The target was chicken (Gallus gallus) prolyl 3-hydroxylase 1, or P3H1: SHLVCRTAIDEKQEGRSDNSHEVHVDNCILNAEALVCVKEPPAYTFRDYSAILYLNGDFEGGAFYFTELDAKTQTAEVQPQCGRAVGFSSGSENPHGVKAVTKGQRCAIALWFTL

The starting antibody Fv, with its heavy chain (HC) and light chain (LC) each numbered sequentially, was: VH: QVQLQQSGPRLVRPSQTLSLTCAISGDSVSSNSAAWSWIRQSPSRGLEWLGRTYYRSKWYNDYAVSVKSRITVNPDTSRNQFTLQLNSVTPEDTALYYCTTDYPEYWGFDYWGQGTLVTVSS VL: QSALTQPASVSGSPGQSITISCTGTSSDVGGYNYVSWYQQHPDKAPKVLLYRVSNRPSGVSSRFSGSKSGNTASLTISGLQAEDQADYHCSSYTSSSTYVFGGGTKLTVL

Predicted complex (target, then binder):
Amino acid sequence: SHLVCRTAIDEKQEGRSDNSHEVHVDNCILNAEALVCVKEPPAYTFRDYSAILYLNGDFEGGAFYFTELDAKTQTAEVQPQCGRAVGFSSGSENPHGVKAVTKGQRCAIALWFTL
Amino acid sequence: QVQLQQSGPRLVRPSQTLSLTCAISGDSVSSNSAAWSWIRQSPSRGLEWLGRTYYRSKWYNDYAVSVKSRITVNPDTSRNQFTLQLNSVTPEDTALYYCTTDYPEYWGFDYWGQGTLVTVSS
Amino acid sequence: QSALTQPASVSGSPGQSITISCTGTSSDVGGYNYVSWYQQHPDKAPKVLLYRVSNRPSGVSSRFSGSKSGNTASLTISGLQAEDQADYHCSSYTSSSTYVFGGGTKLTVL
Repeated sequence: SHLVCRTAIDEKQEGRSDNSHEVHVDNCILNAEALVCVKEPPAYTFRDYSAILYLNGDFEGGAFYFTELDAKTQTAEVQPQCGRAVGFSSGSENPHGVKAVTKGQRCAIALWFTL
Repeated sequence: QVQLQQSGPRLVRPSQTLSLTCAISGDSVSSNSAAWSWIRQSPSRGLEWLGRTYYRSKWYNDYAVSVKSRITVNPDTSRNQFTLQLNSVTPEDTALYYCTTDYPEYWGFDYWGQGTLVTVSS
Repeated sequence: QSALTQPASVSGSPGQSITISCTGTSSDVGGYNYVSWYQQHPDKAPKVLLYRVSNRPSGVSSRFSGSKSGNTASLTISGLQAEDQADYHCSSYTSSSTYVFGGGTKLTVL
């Protein structure tokens, strides 16, 4: 498991759209330009399933989202909510990222499972 | 927390082998989540990643193209350290050498050794 | 050759925002979200500021932010402070399973 917290960019930088986590895949090396994800070391190739558990919800922004392999075309979005979990397979079918936190602090636990 | 302590000679003659050692505390060189890199820095070339070693069910190495024919990075599990060997050095290999930790979650270098200035000169 | 291009120097006044660019190719910055930024003060080892384009390690100020568009990654420092005066380096993972660095940028706080 892994605890992750991200604080919003301050008021002077309001309007910046820096993602809290850029799009990646949990068990392979994504090349979004070539549209491939290479499942080889040193990537954590042994991860089969991933989960994110939100520890709070008193922040704005910070939505978890999925994309196609291009890391740009959004296919789904999950709004943060305290106690909400997002489970997904760790492979190339689920590139994902986290949008900018615009107010407050987002905290979540990441979990990885091997079958 | 990881700490990296470097050791090795600071003067090496041309055509000889540069050898440096990096001792690890706070983690294992055989950790299945880390990789162990060497990076050097010189005024003319800036920062230059040289290579790494890491364990994922077996040992792997990756090396920069510019030094691939001359470099070896080896783990030493009994002493919990890893080494750099760079063969056939020239004055252009004069640089400040760092060992670093590279974790795949980072895809970058989060812990750095103190640096060893190596001069290649007659 | 495949070194990443950074401006040699940038400057700004306290309180301002500045941006440092890091331009590569589709085989590194463009293809991967595996760009890191490092701050280096004189006579010190580099210290990671950002990894995977925009992620800040614990203890790094939110004044540091990162982004990427096409083959160019950017580091933005807001609310510039005297202690920000340092060299800044970018790095990227490459399609050859190696890393490359930019040439570095000297930031002067006026």

All structures and effects on binding described here were predicted computationally, not measured in a laboratory.

## Design 1: HC 105 and LC 33

HC Glu105 to Val was combined with LC Asn33 to His. The glutamate had rested against target Tyr44 and formed a salt bridge with target Arg47, while the asparagine had touched target Glu22 and hydrogen-bonded to the backbone of target Val23. The predicted effect on binding, judged against the starting design, was a large reduction, so the start remained the incumbent, or best design so far. The variant could not be placed reliably on the target, and neither mutation could be blamed individually.

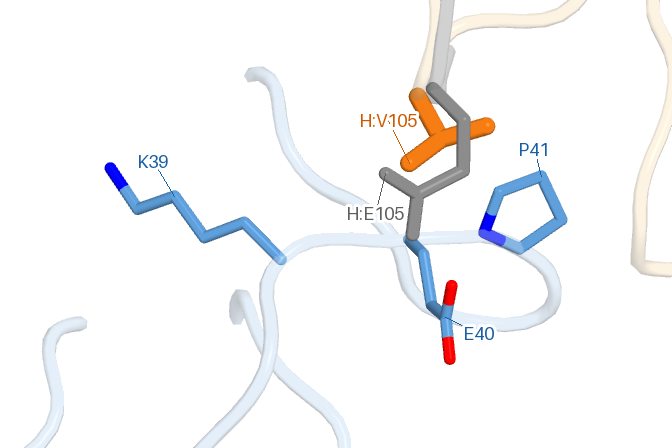
HC Glu105 to Val near target Lys39, Glu40 and Pro41, with the old binder overlaid on the new pose (old side chain gray, new orange, target blue). Here and below, any dashes link polar atoms that lie close in one sampled model; the text follows the consensus of the predictions, so the two can differ.

## Design 2: HC 60 and 105

HC Tyr60 to Phe changed a residue lying against target Pro41, and HC Glu105 to Arg reversed the charge facing target Arg47. This variant was predicted to be a far weaker binder than the incumbent and was discarded. No dependable binding geometry emerged. Repulsion between the arginines was a plausible cause, though the lost tyrosine hydroxyl may also have mattered.

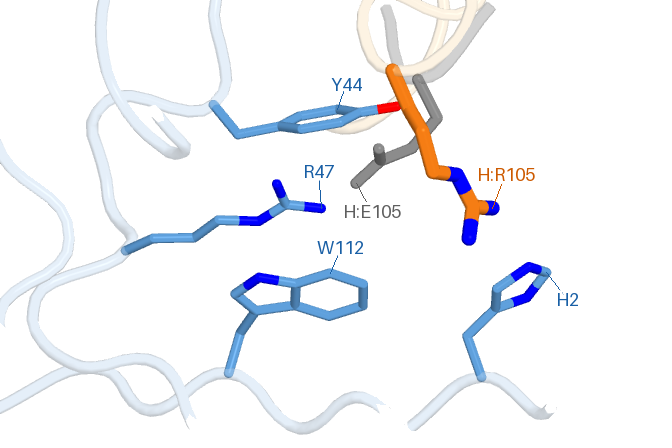
HC Glu105 to Arg, with target His2, Tyr44, Arg47 and Trp112.

## Design 3: LC 31 and 52

LC Gly31 to Ser was paired with LC Arg52 to Glu. The glycine had shared a backbone hydrogen bond with target Ala32, and the arginine had leaned on target His24. Modelled binding improved, and both mutations entered the incumbent.

LC Ser31 kept the backbone bond and added a hydrogen bond to target Asn31. LC Glu52 only grazed target His21, Glu22 and His24, but nearby LC Ser54 gained a hydrogen bond to that Glu22. The added polar contacts may have helped, although the credit could not be divided between the mutations.

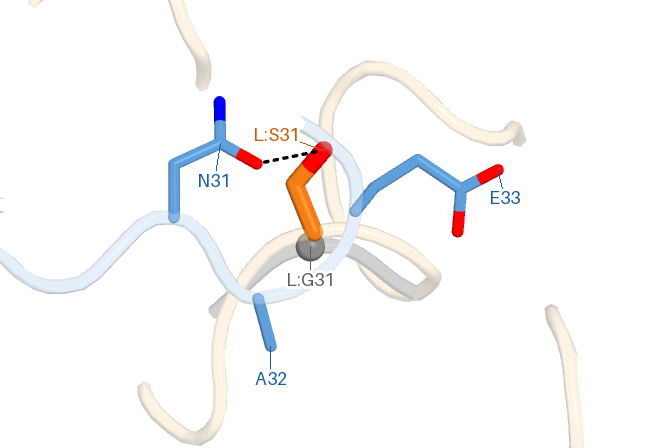
LC Gly31 to Ser, with target Asn31, Ala32 and Glu33.

## Design 4: HC 105

HC Glu105 to Leu was made alone, replacing a residue that contacted target Tyr44, Arg47 and Trp112. Binding was expected to deteriorate, and the incumbent stood. The leucine lay against target Ile29 and Pro42 instead, while HC Arg56 and Pro104 lost contacts with target prolines. Valine, arginine and leucine all lacked the negative charge, suggesting that the salt bridge to target Arg47 helped position this loop.

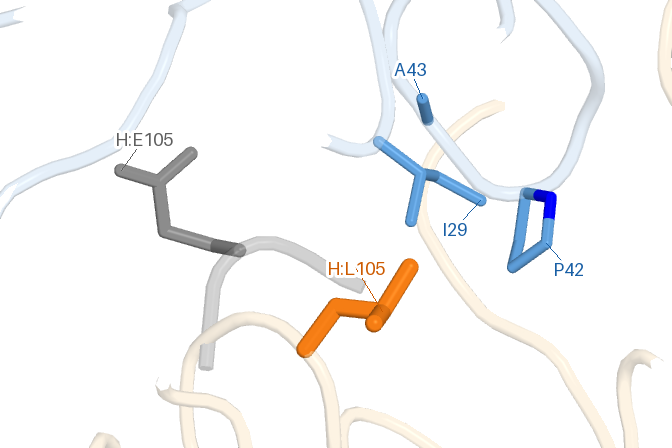
HC Glu105 to Leu near target Ile29, Pro42 and Ala43, with the old binder overlaid on the new pose.

## Design 5: LC 56

LC Arg56 to Glu reversed a positive charge lying close to target Arg6 and Arg16. The computed effect on binding was roughly neutral, and the mutation was not kept. The glutamate made only marginal contact with target Arg6, and LC Ser54 lost its bond to target Glu22. Removing the repulsion without forming a salt bridge was apparently not enough.

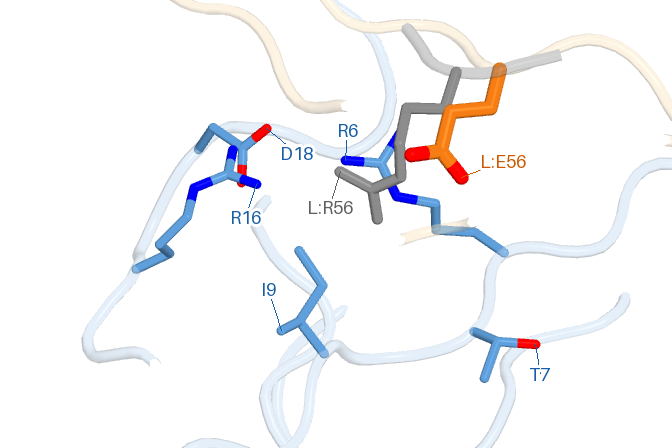
LC Arg56 to Glu, with target Arg6, Arg16 and Asp18.

## Design 6: LC 55

LC Asn55 to Tyr replaced a hydrogen-bonding partner of target His21. The variant was predicted to be a stronger binder than the incumbent and took its place. The tyrosine packed against the same histidine, which suggested that a broad aromatic surface suited this site better than a small amide.

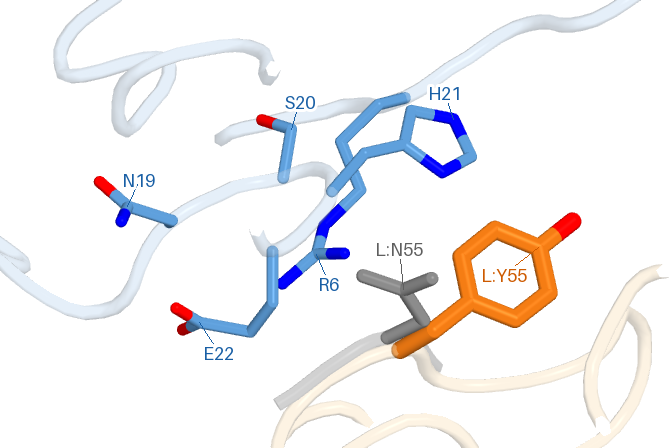
LC Asn55 to Tyr, with target Arg6, His21 and Glu22.

## Design 7: LC 31, 52 and 55

This design combined LC Ser31 to Gly, LC Glu52 to Tyr and LC Tyr55 to Asn. The serine had bonded to target Asn31 and Ala32, the glutamate had brushed target His21, Glu22 and His24, and the tyrosine had covered that His21. Predicted binding deteriorated, and nothing was carried forward.

LC Gly31 scarcely reached the target, LC Tyr52 lay against both histidines, and LC Asn55 again bonded to target His21. The new ring apparently could not offset the two reversions, or was itself unfavorable.

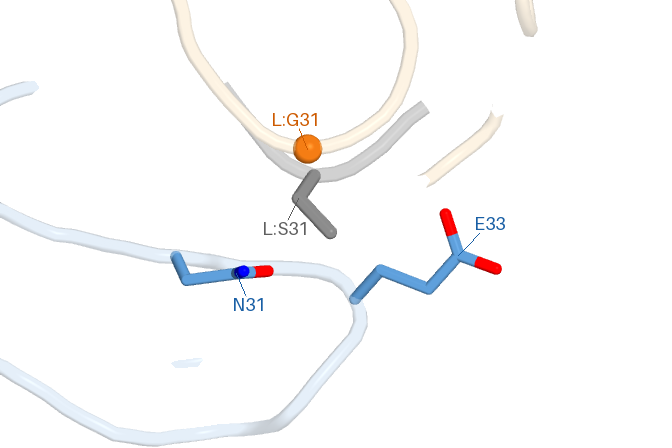
LC Ser31 to Gly in design 7, with target Asn31 and Glu33.

## Design 8: LC 31, 55 and 99

LC Ser31 to Gly and LC Tyr55 to Asn again replaced the partners of target Asn31 and His21, now alongside LC Tyr99 to Trp at a position without stable target contact. Binding was expected to weaken, so the incumbent was retained. LC Gly31 kept only the backbone bond, LC Asn55 bonded to target His21, and LC Trp99 found no lasting partner. The reversions were a likely cause, though an indirect cost of the tryptophan remained possible.

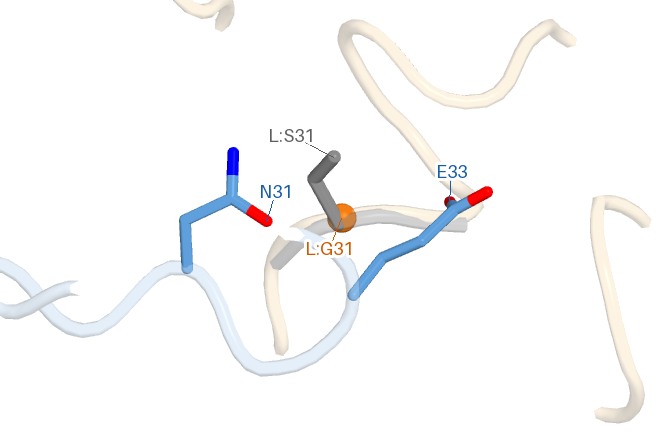
LC Ser31 to Gly in design 8, with target Asn31 and Glu33.

## Design 9: HC 32

HC Asn32 to Ile altered a residue that had only skimmed target Tyr44 and Phe46. The predicted effect was a reduction in binding, and the mutation was dropped. The isoleucine packed against target Arg6 and Phe46, but HC Ser33, Arg56 and Trp107 lost their packing with target Tyr44, Pro41 and Ala43, respectively. The new contacts seemed to come at the expense of the surrounding fit.

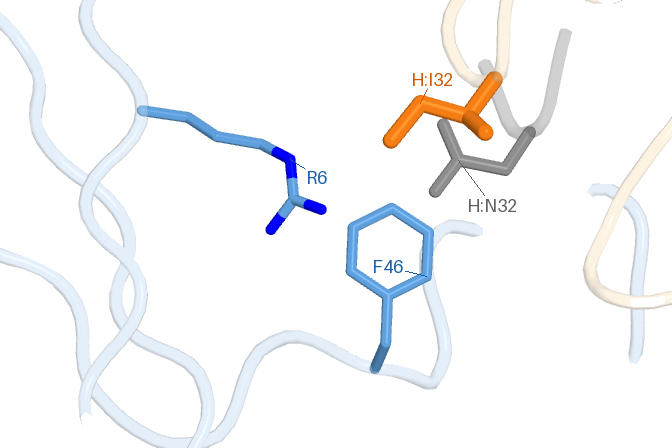
HC Asn32 to Ile, with target Arg6 and Phe46.

## Design 10: HC 103 and LC 31

HC Tyr103 to Trp enlarged a residue at the edge of target Tyr44, while LC Ser31 to Gly removed the hydroxyl bonded to target Asn31. The variant was modelled as a weaker binder than the incumbent and was set aside. The tryptophan made no consistent contact, and the glycine retained only its backbone bond. HC Glu105 gained a salt bridge to target Arg6, so the contacts gave no clear explanation.

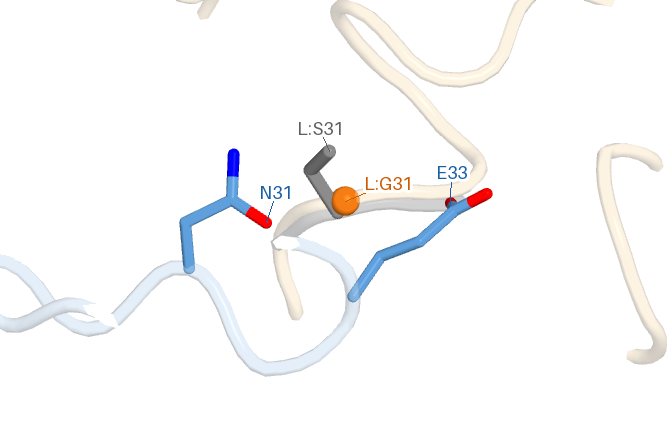
LC Ser31 to Gly in design 10, with target Asn31 and Glu33.

## Design 11: LC 56

LC Arg56 to Glu was repeated, now with LC Tyr55 present. The arginine had still been close to target Arg6 and Arg16. Computed binding improved slightly, and this design became the incumbent.

This time the glutamate formed salt bridges with both arginines. LC Tyr55 also reached target Val4, and LC Ser62 hydrogen-bonded to target Gln13. Only the tyrosine distinguished this design from design 5, so it probably favored a geometry in which the charges could pair.

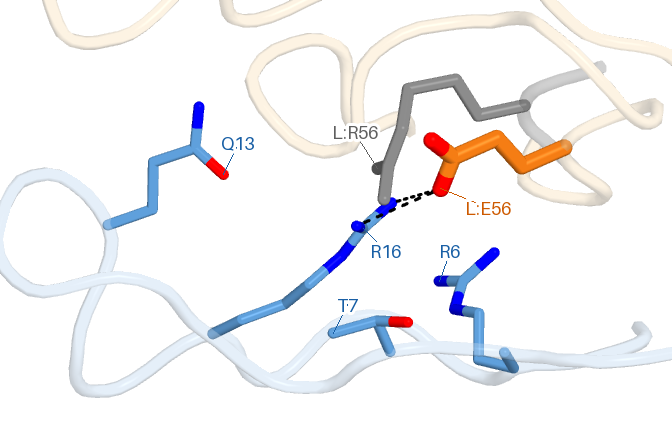
LC Arg56 to Glu, with target Arg6, Gln13 and Arg16.

## Design 12: HC 33, HC 108 and LC 31

HC Ser33 to Tyr, HC Gly108 to Ala and LC Ser31 to Gly were made together. HC Ser33 had contacted target Tyr44, HC Gly108 had no regular partner, and LC Ser31 had touched target Asn31, Ala32 and Glu33. Binding was expected to deteriorate, and the incumbent stayed.

The tyrosine added packing with target Phe46, the alanine contributed no contact, and the glycine kept only its backbone bond. Hydrogen bonds lost between HC Glu105 and target Tyr44, and between LC Tyr32 and target Asn31, may have outweighed the gain.

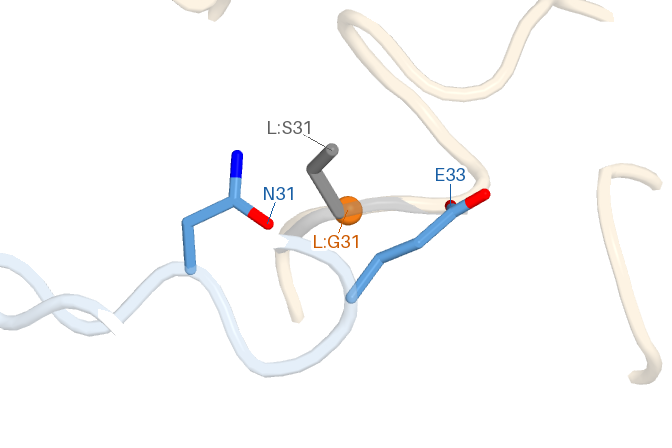
LC Ser31 to Gly in design 12, with target Asn31 and Glu33.

## Design 13: HC 100 and LC 31

HC Thr100 to Ala, at a position without persistent target contact, accompanied LC Ser31 to Gly, which removed the side chain touching target Asn31 and Glu33. The predicted effect on binding was about neutral, and neither mutation was adopted. The alanine did not engage the target, and the glycine still bonded to target Ala32. Either the serine mattered little here, or new contacts, such as HC Asn32 with target Phe46, compensated.

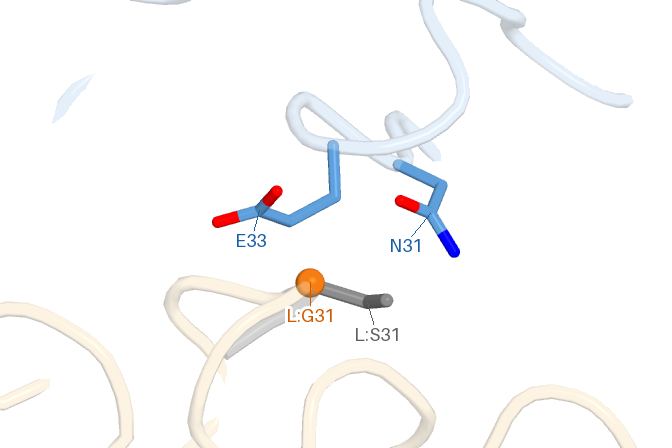
LC Ser31 to Gly in design 13, with target Asn31 and Glu33.

## Design 14: HC 101, LC 31 and LC 97

HC Thr101 to Arg and LC Ser97 to Lys changed two residues lacking stable contacts, while LC Ser31 to Gly again removed a partner of target Asn31 and Glu33. In predicted binding the variant was little different from the incumbent, which was kept. The lysine formed a salt bridge with target Glu40, the arginine found no partner, and the glycine held its backbone bond. Losses elsewhere, including the packing of LC Tyr55 against target His21, may have cancelled any gain.

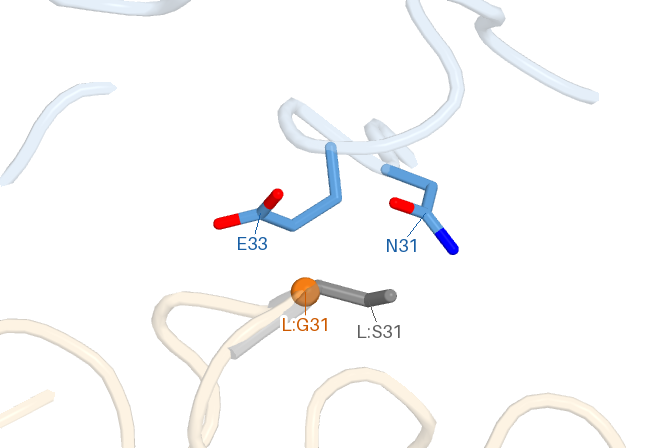
LC Ser31 to Gly in design 14, with target Asn31 and Glu33.

## The final design

Design 11 was the best overall, carrying LC Gly31 to Ser, Arg52 to Glu, Asn55 to Tyr and Arg56 to Glu. It was predicted to bind far better than the start, with moderate confidence in the modelled interface.

Its sequence was: VH: QVQLQQSGPRLVRPSQTLSLTCAISGDSVSSNSAAWSWIRQSPSRGLEWLGRTYYRSKWYNDYAVSVKSRITVNPDTSRNQFTLQLNSVTPEDTALYYCTTDYPEYWGFDYWGQGTLVTVSS VL: QSALTQPASVSGSPGQSITISCTGTSSDVGSYNYVSWYQQHPDKAPKVLLYEVSYEPSGVSSRFSGSKSGNTASLTISGLQAEDQADYHCSSYTSSSTYVFGGGTKLTVL

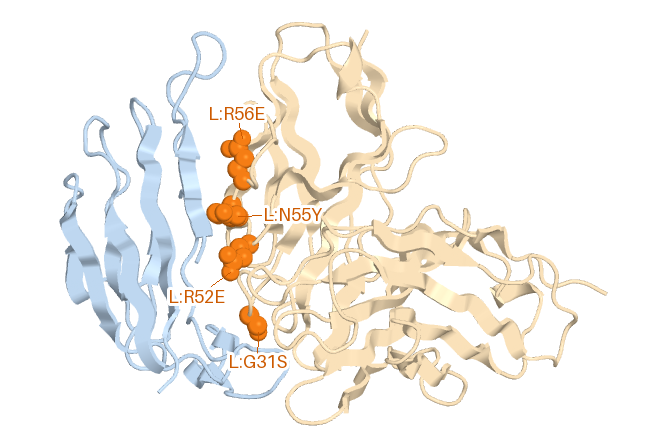
The final complex, with the target pale blue, the binder pale orange and the mutated side chains as orange spheres.

The predictions favored an acidic residue at HC 105, facing target Arg47. Around it, the best design preserved the aromatic packing of HC Tyr54, Tyr60 and Trp107 across target Ile29 and Pro41 to Ala43. On the light chain, they favored an aromatic ring at 55 against target His21 and, with that ring present, slightly preferred an acid at 56 beside target Arg6 and Arg16. LC Ser31 and Glu52 were favored as a pair, although the serine appeared dispensable in some combinations. The predictions argued against removing the negative charge at HC 105 or placing isoleucine at HC 32, and gave no support for extra bulk at HC 33, HC 103 or LC 99, each tested only alongside other mutations.